# A nanobody against a SpoVT-AbrB domain-containing protein

The starting design is a nanobody (VHH) that sits with its CDR loops and part of its framework against a SpoVT-AbrB domain-containing protein from Spirochaetota.

Target, possibly one domain of the protein: MELSIIEIGNSKGIRIPKPILEQCNIKDNVTLSVENNSIVIKPIEKRGFSNTFENIPNMSDLDIQLMLRNVDITTLAISLAGANEDIKNKIFKNLSRNAYEMIVQRVKNIEENDAKNILIEMNRAKLLKVMD

Starting nanobody: QVQLAESGGGLVQAGGSLRLSCAASGRTSIINVMGWFRQAPGKERDFVAGINLDDGGRYYADSVKGRFTITRDNYKNTLYLQMDSLKPEDTAVYYCKGFNSEYPNDPDYNVWGQGTLVTVSS

Modelled complex:
């Protein structure tokens, strides 16, 4: 595939076709390097997960276990209140039986709280920050 | 004991703006979260916006994101809700709440204001 160089002020650019961006999983930002007189563009690498709560079912079990090592059980429990089953099941399969039992009870207590929405949002933000 | 006093409610046309205030007094050190809730006629009380007083984190219900802004004046112990682009469905009694996130179900660490009415006419 041939691409035309375009002028951007005092520098140059290229328009990368959408299929190429999707094939390489490039979204907003890239790394750029030079190797053997070639320009190399790579996606910004993360540990294989995105920073959204809804992406938890798509994370590897290893990434989930790393997240769980760095978050307290109360933060985890409140984060799971109101979560869909796919998210809950992904987390629960990576927990000990004792941790699972403690979390189920705490989730029930938060679901009846009149401030549950802000408590959930605060704790999901904490959980996601652990992955960052 | 903590007391919360809301003000700033009133009648406004759709597309207009209002700013609500919530003044906190008394033993405010037991509160680490403040927020706004609203109750429309015949509805349950719904979360609107909140702020974590420890780290300044701000939280909004999806229905108000981009239109409402929560801010805090640390020197006056006063919470504000700037409401822009108001819609008739924003009509409700707005309540200020303060609580401690470490004791979310303990009534000794949860306090409500008395509410201020916001009416948005079409």
């Amino acid at each position: 595939m041939e691409l035309s160089i375009i002028e951007i002020g005092n520098s140059k650019g290229i328009r990368i076709p959408k299929p190429i961006l999707e094939q390489c999983n490039i979204k907003d930002n890239v790394t750029l390097s030079v190797e053997n007189n070639s320009i190399v563009i790579k996606p910004i690498e993360k540990r294989g997960f995105s920073n959204t709560f809804e992406n938890i079912p798509n994370m590897s079990d290893l990434d989930i276990q790393l997240m769980l090592r760095n978050v307290d059980i109360t933060t985890l429990a409140i984060s799971l209140a109101g979560a869909n089953e796919d998210i809950k099941n992904k987390i629960f399969k990576n927990l000990s039986r004792n941790a699972y039992e403690m979390i189920v009870q705490r989730v029930k207590n938060i679901e009846e709280n009149d401030a549950k929405n802000i408590l959930i949002e605060m704790n999901r933000a904490k959980l996601l920050k652990v992955m960052d | 004991q903590v007391q919360l006093a809301e003000s700033g409610g009133g009648l406004v046309q759709a597309g207009g703006s209002l700013r609500l205030s919530c003044a906190a007094s008394g033993r405010t050190s037991i509160i680490n979260v403040m927020g706004w809730f609203r109750q429309a006629p015949g509805k349950e009380r719904d979360f609107v916006a909140g702020i974590n007083l420890d780290d300044g984190g701000r939280y909004y219900a999806d229905s108000v994101k981009g239109r409402f802004t929560i801010t805090r004046d640390n020197y006056k112990n006063t919470l504000y809700l700037q409401m822009d682009s108001l819609k008739p469905e924003d009509t409700a009694v707005y309540y200020c709440k303060g609580f401690n996130s470490e004791y979310p179900n303990d009534p000794d660490y949860n306090v409500w204001g008395q509410g201020t009415l916001v009416t948005v006419s079409s």

Numbering is sequential along each chain, not by an antibody scheme. All structures are models, and every effect on binding is predicted from them rather than measured.

The nanobody covers a hydrophobic patch formed by the target's helical residues I110, I118, L119 and M122. V33 in CDR1 lies against I118 and M122, Y59 in CDR2 against I118, E121 and M122, and F99 and P104 in CDR3 against L119 and nearby residues. At the polar edge, binder K97 forms a salt bridge with D114 in a target loop. Each mutant is made from, and compared with, the working design, meaning the best so far.

## CDR3 and the hydrophobic patch

Applied to this binder, G50V in CDR2 with F99I and S101F in CDR3 is predicted to be detrimental to binding. F99 rests on the target's A115, I118 and L119, while G50 and S101 only graze the patch. The mutant has no reliable pose, so its contacts are unknown. Enlarging two small residues may crowd the interface, but the loss of the F99 ring could also matter.

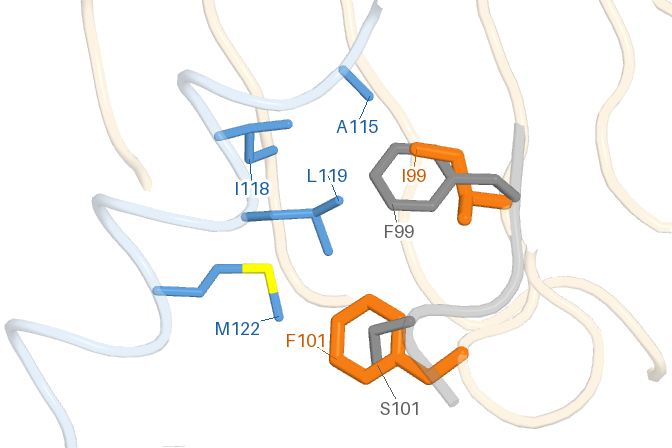
F99I and S101F laid onto the earlier pose, with old side chains gray, new ones orange and target A115, I118, L119 and M122 blue. Dashes in these pictures mark polar contacts in a single prediction; the text counts only contacts that most of the models share.

Here G50S, with P104D and N105L in CDR3, sharply lowers predicted binding. P104 lies against target I110 and L119, and both its backbone and N105 hydrogen-bond to target N113. The model cannot place the mutant with confidence. A carboxylate beside hydrophobic side chains is one plausible cost, and leucine has no polar group to replace that of asparagine.

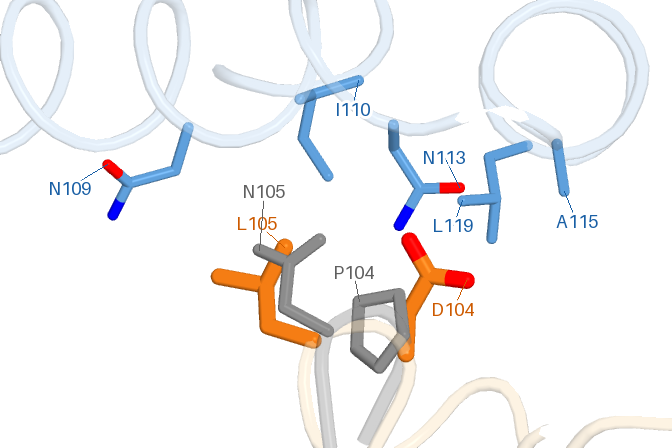
P104D and N105L laid onto the earlier pose, near target I110, N113 and L119.

The mutant with Y59H, S101K and P104R is predicted to be a much worse binder than the working design. It shrinks the CDR2 ring that covers target I118, E121 and M122, and adds positive charges to CDR3 beside target L119. No dependable pose emerges, perhaps because such charges are costly to bury.

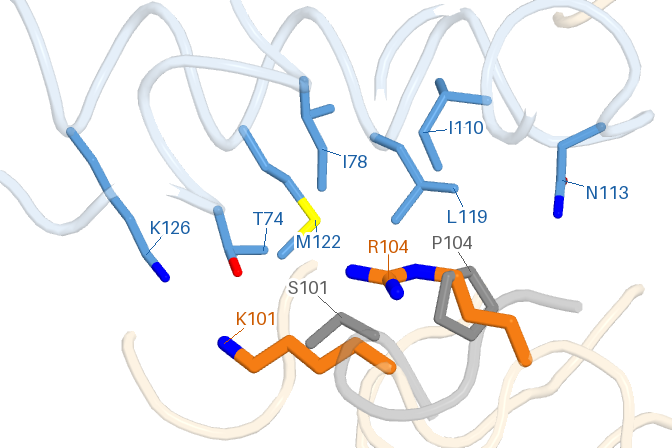
P104R and S101K overlaid on the earlier pose, with target I110, L119, M122 and K126.

Applied together in CDR3, F99N and P104Y are predicted to be highly beneficial. N99 trades the phenylalanine's hydrophobic contacts for hydrogen bonds to target D114 and the I118 backbone, and rests against N117. Y104 keeps the proline's contacts, reaches target I78 and adds a backbone hydrogen bond to N117.

The pose also shifts. In the framework, F47 leaves target N117 and I118, F37 moves from A115 to K116, E44 forms a salt bridge with K116, and the R45 backbone hydrogen-bonds to it. The pair seems to put a polar group by the target's loop and a large ring on its hydrophobic surface, though neither substitution can be credited alone. This becomes the working design.

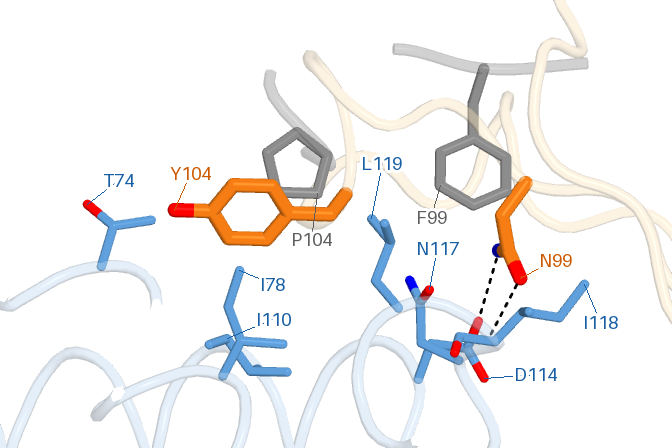
P104Y and F99N among target I78, I110, D114, N117, I118 and L119.

## Around target N113 and D114

Here N52R in CDR2 with N105T in CDR3 keeps predicted binding about steady. Arginine lies against target M122, which N52 hardly reaches, and binder N99 picks up target I118. T105 still touches target I110 but loses the backbone hydrogen bond to N113. Gains and losses may cancel, and neither substitution is kept.

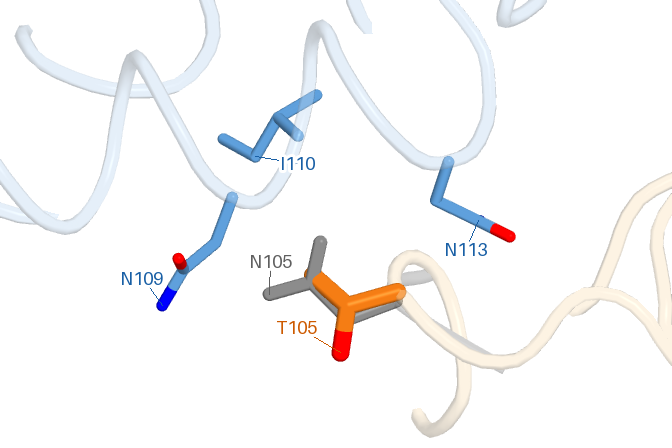
N105T beside target N109, I110 and N113.

The CDR3 mutant N110T is predicted to be a better binder than the working design. Threonine preserves the hydrogen bond to target D114 with less packing against it. Binder N99 gains contact with target I118, while binder N105 loses target I110. These contacts do not clearly explain the gain, although a compact hydroxyl donor may suit the carboxylate. N110T is carried forward.

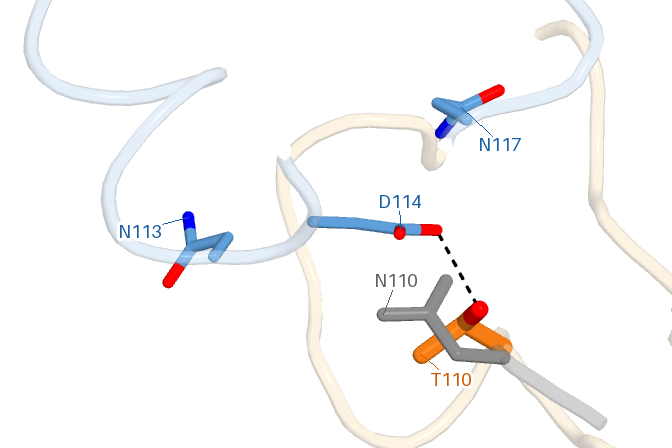
Binder N110T with target N113, D114 and N117.

Applied to this design, I51D in CDR2 with Y104T and T110K in CDR3 is predicted to be very detrimental. Position 51 stays marginal to target M122. T104 gives up the ring's packing on target T74, I78, I110 and L119, leaving only a backbone hydrogen bond, now to N113. K110 touches D114 but hydrogen-bonds to the N113 backbone instead. The uncovered hydrophobic surface is a likely contributor.

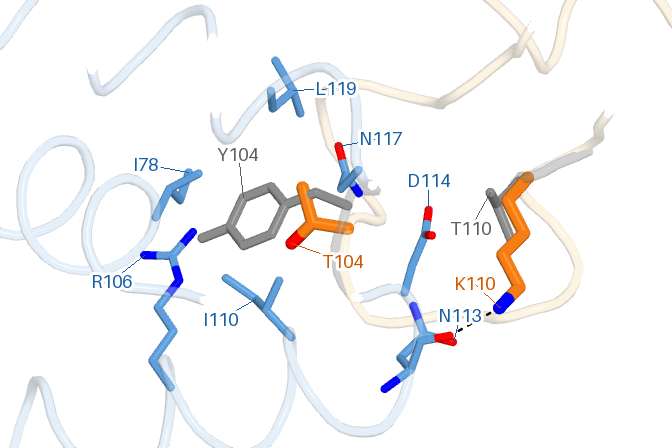
Y104T and T110K with target I78, I110, N113, D114 and L119.

## Facing target I118 and L119

Here N99M and S101V in CDR3 greatly lower expected binding, and the pose becomes uncertain. Methionine cannot reproduce the hydrogen bonds from N99 to target D114 and the I118 backbone. Valine also adds a branch where S101 already meets target L119.

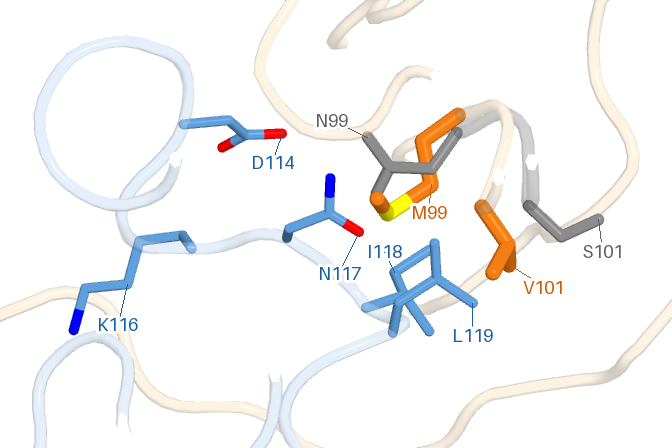
N99M and S101V laid onto the earlier pose, near target D114, N117, I118 and L119.

The mutant with V33Y and G35D in CDR1 and I51A in CDR2 is predicted to bind far more weakly than the working design. V33 sits on target I118 and M122, which G35 and I51, respectively, just brush. No convincing pose is found. Tyrosine may be too large, and aspartate brings charge close to target I118.

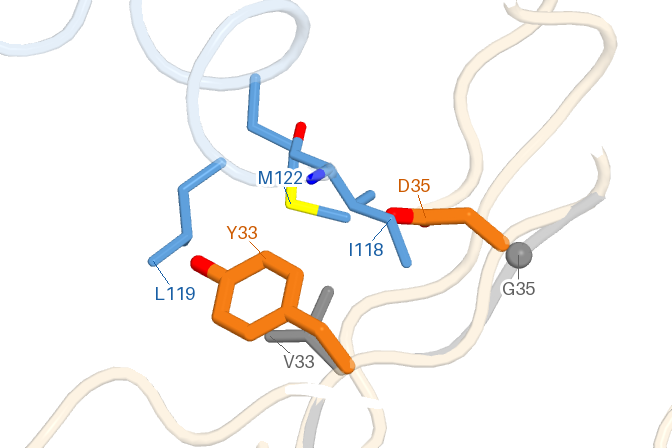
V33Y and G35D overlaid on the earlier pose, by target I118, L119 and M122.

Applied to CDR3, N99F, S101V and Y104P are predicted to be strongly detrimental. Restoring the original residues at 99 and 104 removes the amide that bonds to target D114 and the ring that reaches T74 and I78. With valine also beside target L119, the model settles on no clear pose.

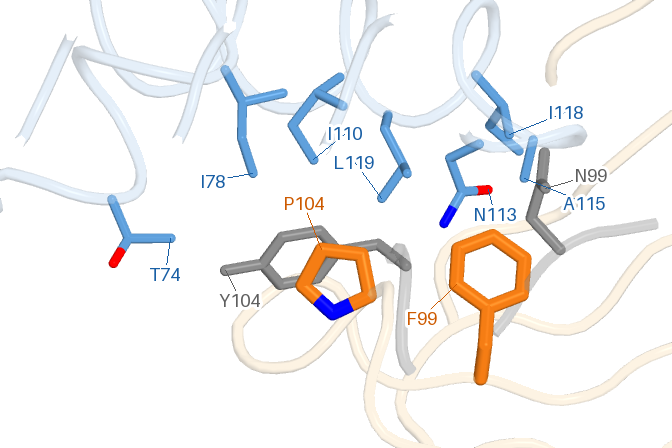
Y104P and N99F with target T74, I78, I110, I118 and L119.

Here N99F and Y104P, this time with S101E, markedly lower predicted binding. The pose shifts toward the original arrangement: F99 returns to target A115, I118 and L119, P104 contacts only N113 and L119, and the framework loses target K116. E101 lies against target M122 and forms a salt bridge with K126, but this apparently cannot make up for the losses.

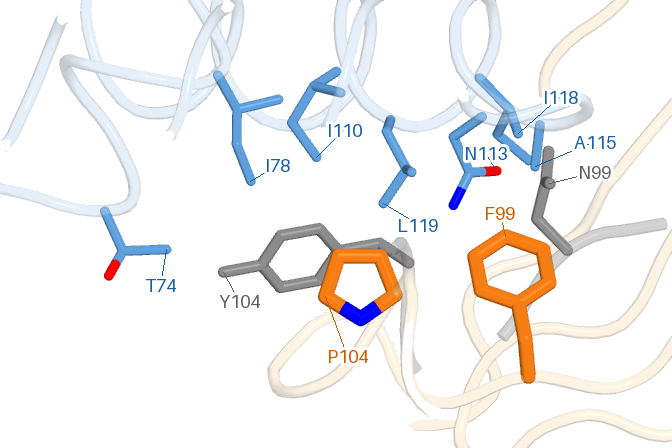
Y104P and N99F in the S101E mutant, with target I78, N113, A115, I118 and L119.

The mutant with G35R in CDR1 and Y104F in CDR3 is expected to be a much poorer binder than the working design. Its pose is unresolved. Phenylalanine retains a ring for the target's I78, I110 and L119, whereas arginine puts a long, charged side chain where glycine skims I118. The latter looks more disruptive, but this mutant cannot separate them.

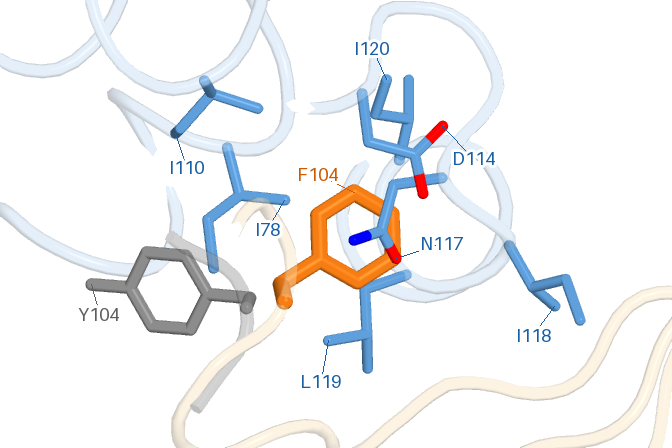
Y104F laid onto the earlier pose, near target I78, I110 and L119.

Applied together, M34I in CDR1, G50A in CDR2 and N99S in CDR3 are predicted to harm binding severely. M34 and G50 have only glancing contact with target I118, and the mutant cannot be placed reliably. Serine may be too short to bridge target D114 and the I118 backbone, though the other substitutions could disturb the nanobody itself.

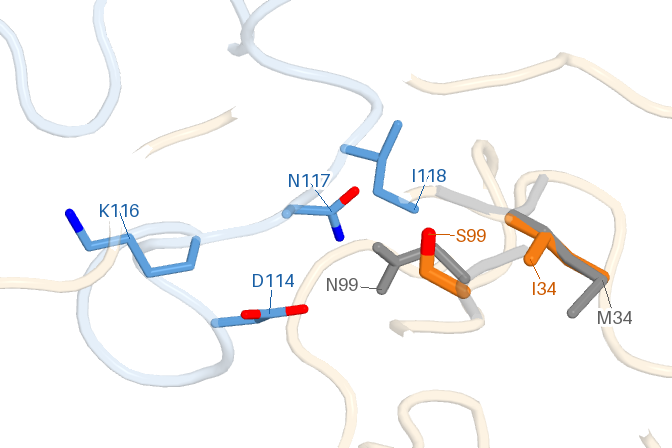
N99S and M34I overlaid on the earlier pose, by target D114, N117 and I118.

Here G35R with Y104S greatly reduces predicted binding, again without a trustworthy pose. Serine has a hydroxyl but no ring to span target T74, I78, I110 and L119. Since G35R also fares badly when 104 is aromatic, crowding near target I118 is a reasonable suspicion.

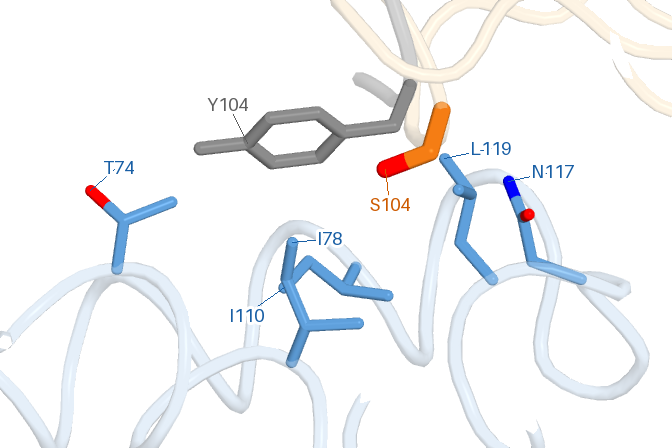
Y104S laid onto the earlier pose, with target T74, I78, I110 and L119.

## Target M122 and the edges of the patch

The mutant with M34F in CDR1 and N52F in CDR2 is predicted to be a far worse binder than the working design. The original residues scarcely reach target I118 and M122, and the mutant yields no firm pose. Position 52 accepted arginine earlier, so size alone is an unlikely explanation there. Residue 34 usually points into a nanobody's core, where a ring might distort CDR1.

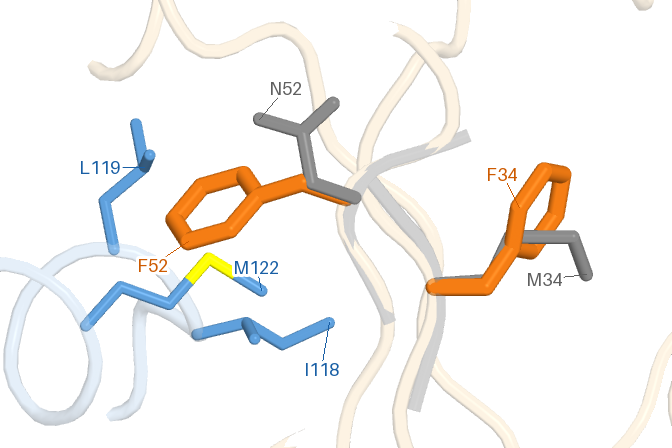
N52F and M34F overlaid on the earlier pose, near target I118, L119 and M122.

Applied to this binder, I51L and Y59T in CDR2 with T110S in CDR3 are predicted to be beneficial. L51 remains marginal to target M122, T59 keeps M122 but releases A125, and S110 retains the hydrogen bond to D114. Binder P107 newly meets target N113. Smaller side chains may let the loops settle, but the contacts identify no clear cause. All three substitutions enter the working design.

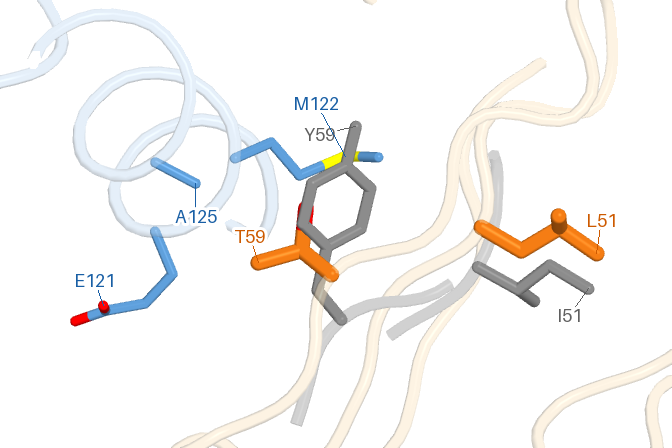
Y59T and I51L with target E121, M122 and A125.

Here Y104F alone, in CDR3, lowers predicted binding. The ring still lies on target I78, I110 and L119, but contact with T74 and the backbone hydrogen bond to N117 disappear, and binder P107 leaves target N113. Only a hydroxyl has been removed, so it probably extends the ring's reach and helps position the loop. Tyrosine stays.

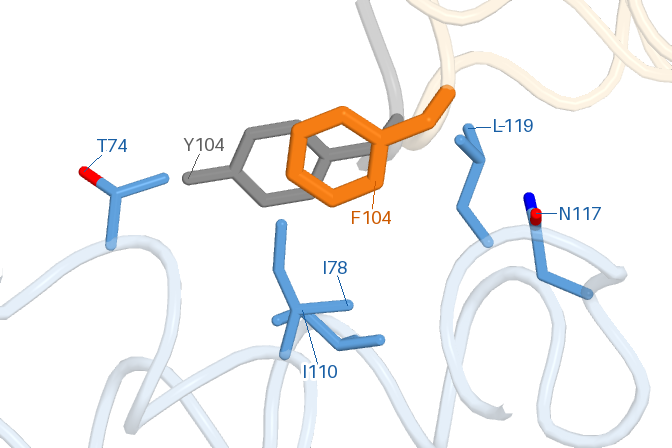
Y104F with target T74, I78, I110, N117 and L119.

## The whole interface

The best design carries I51L, Y59T, F99N, P104Y and N110S. Its interface is modelled with confidence, and it is predicted to bind far better than the start.

Final nanobody: QVQLAESGGGLVQAGGSLRLSCAASGRTSIINVMGWFRQAPGKERDFVAGLNLDDGGRTYADSVKGRFTITRDNYKNTLYLQMDSLKPEDTAVYYCKGNNSEYYNDPDYSVWGQGTLVTVSS

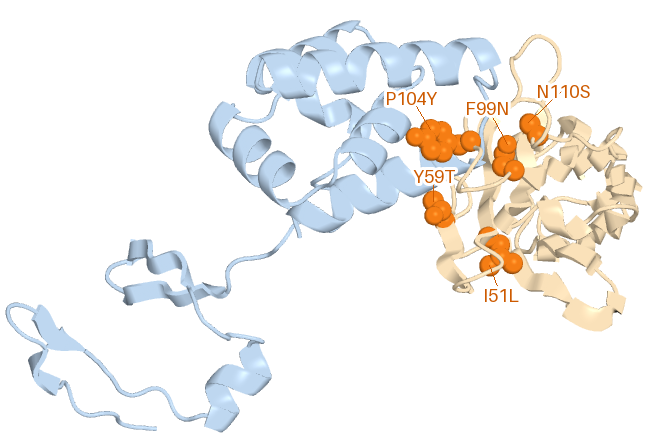
The final complex, with the target pale blue, the binder pale orange and side chains that differ from the start as orange spheres.

The predictions favor a large aromatic residue at binder position 104, tyrosine over phenylalanine, across target T74, I78, I110 and L119. They favor pairing it with asparagine at 99, which bonds to target D114 and the I118 backbone. D114 is also met by binder K97 and a small hydroxyl side chain at 110, while framework F37, E44, R45 and W112 engage target K116. Modest side chains suffice at binder 33, 101 and 59, against target I118, L119 and M122 respectively.

The predictions disfavor small or charged residues at 104, replacing asparagine at 99, and added bulk or charge at 33 to 35, 50 and 101. These warnings come from combined substitutions, so they are less certain for any single position.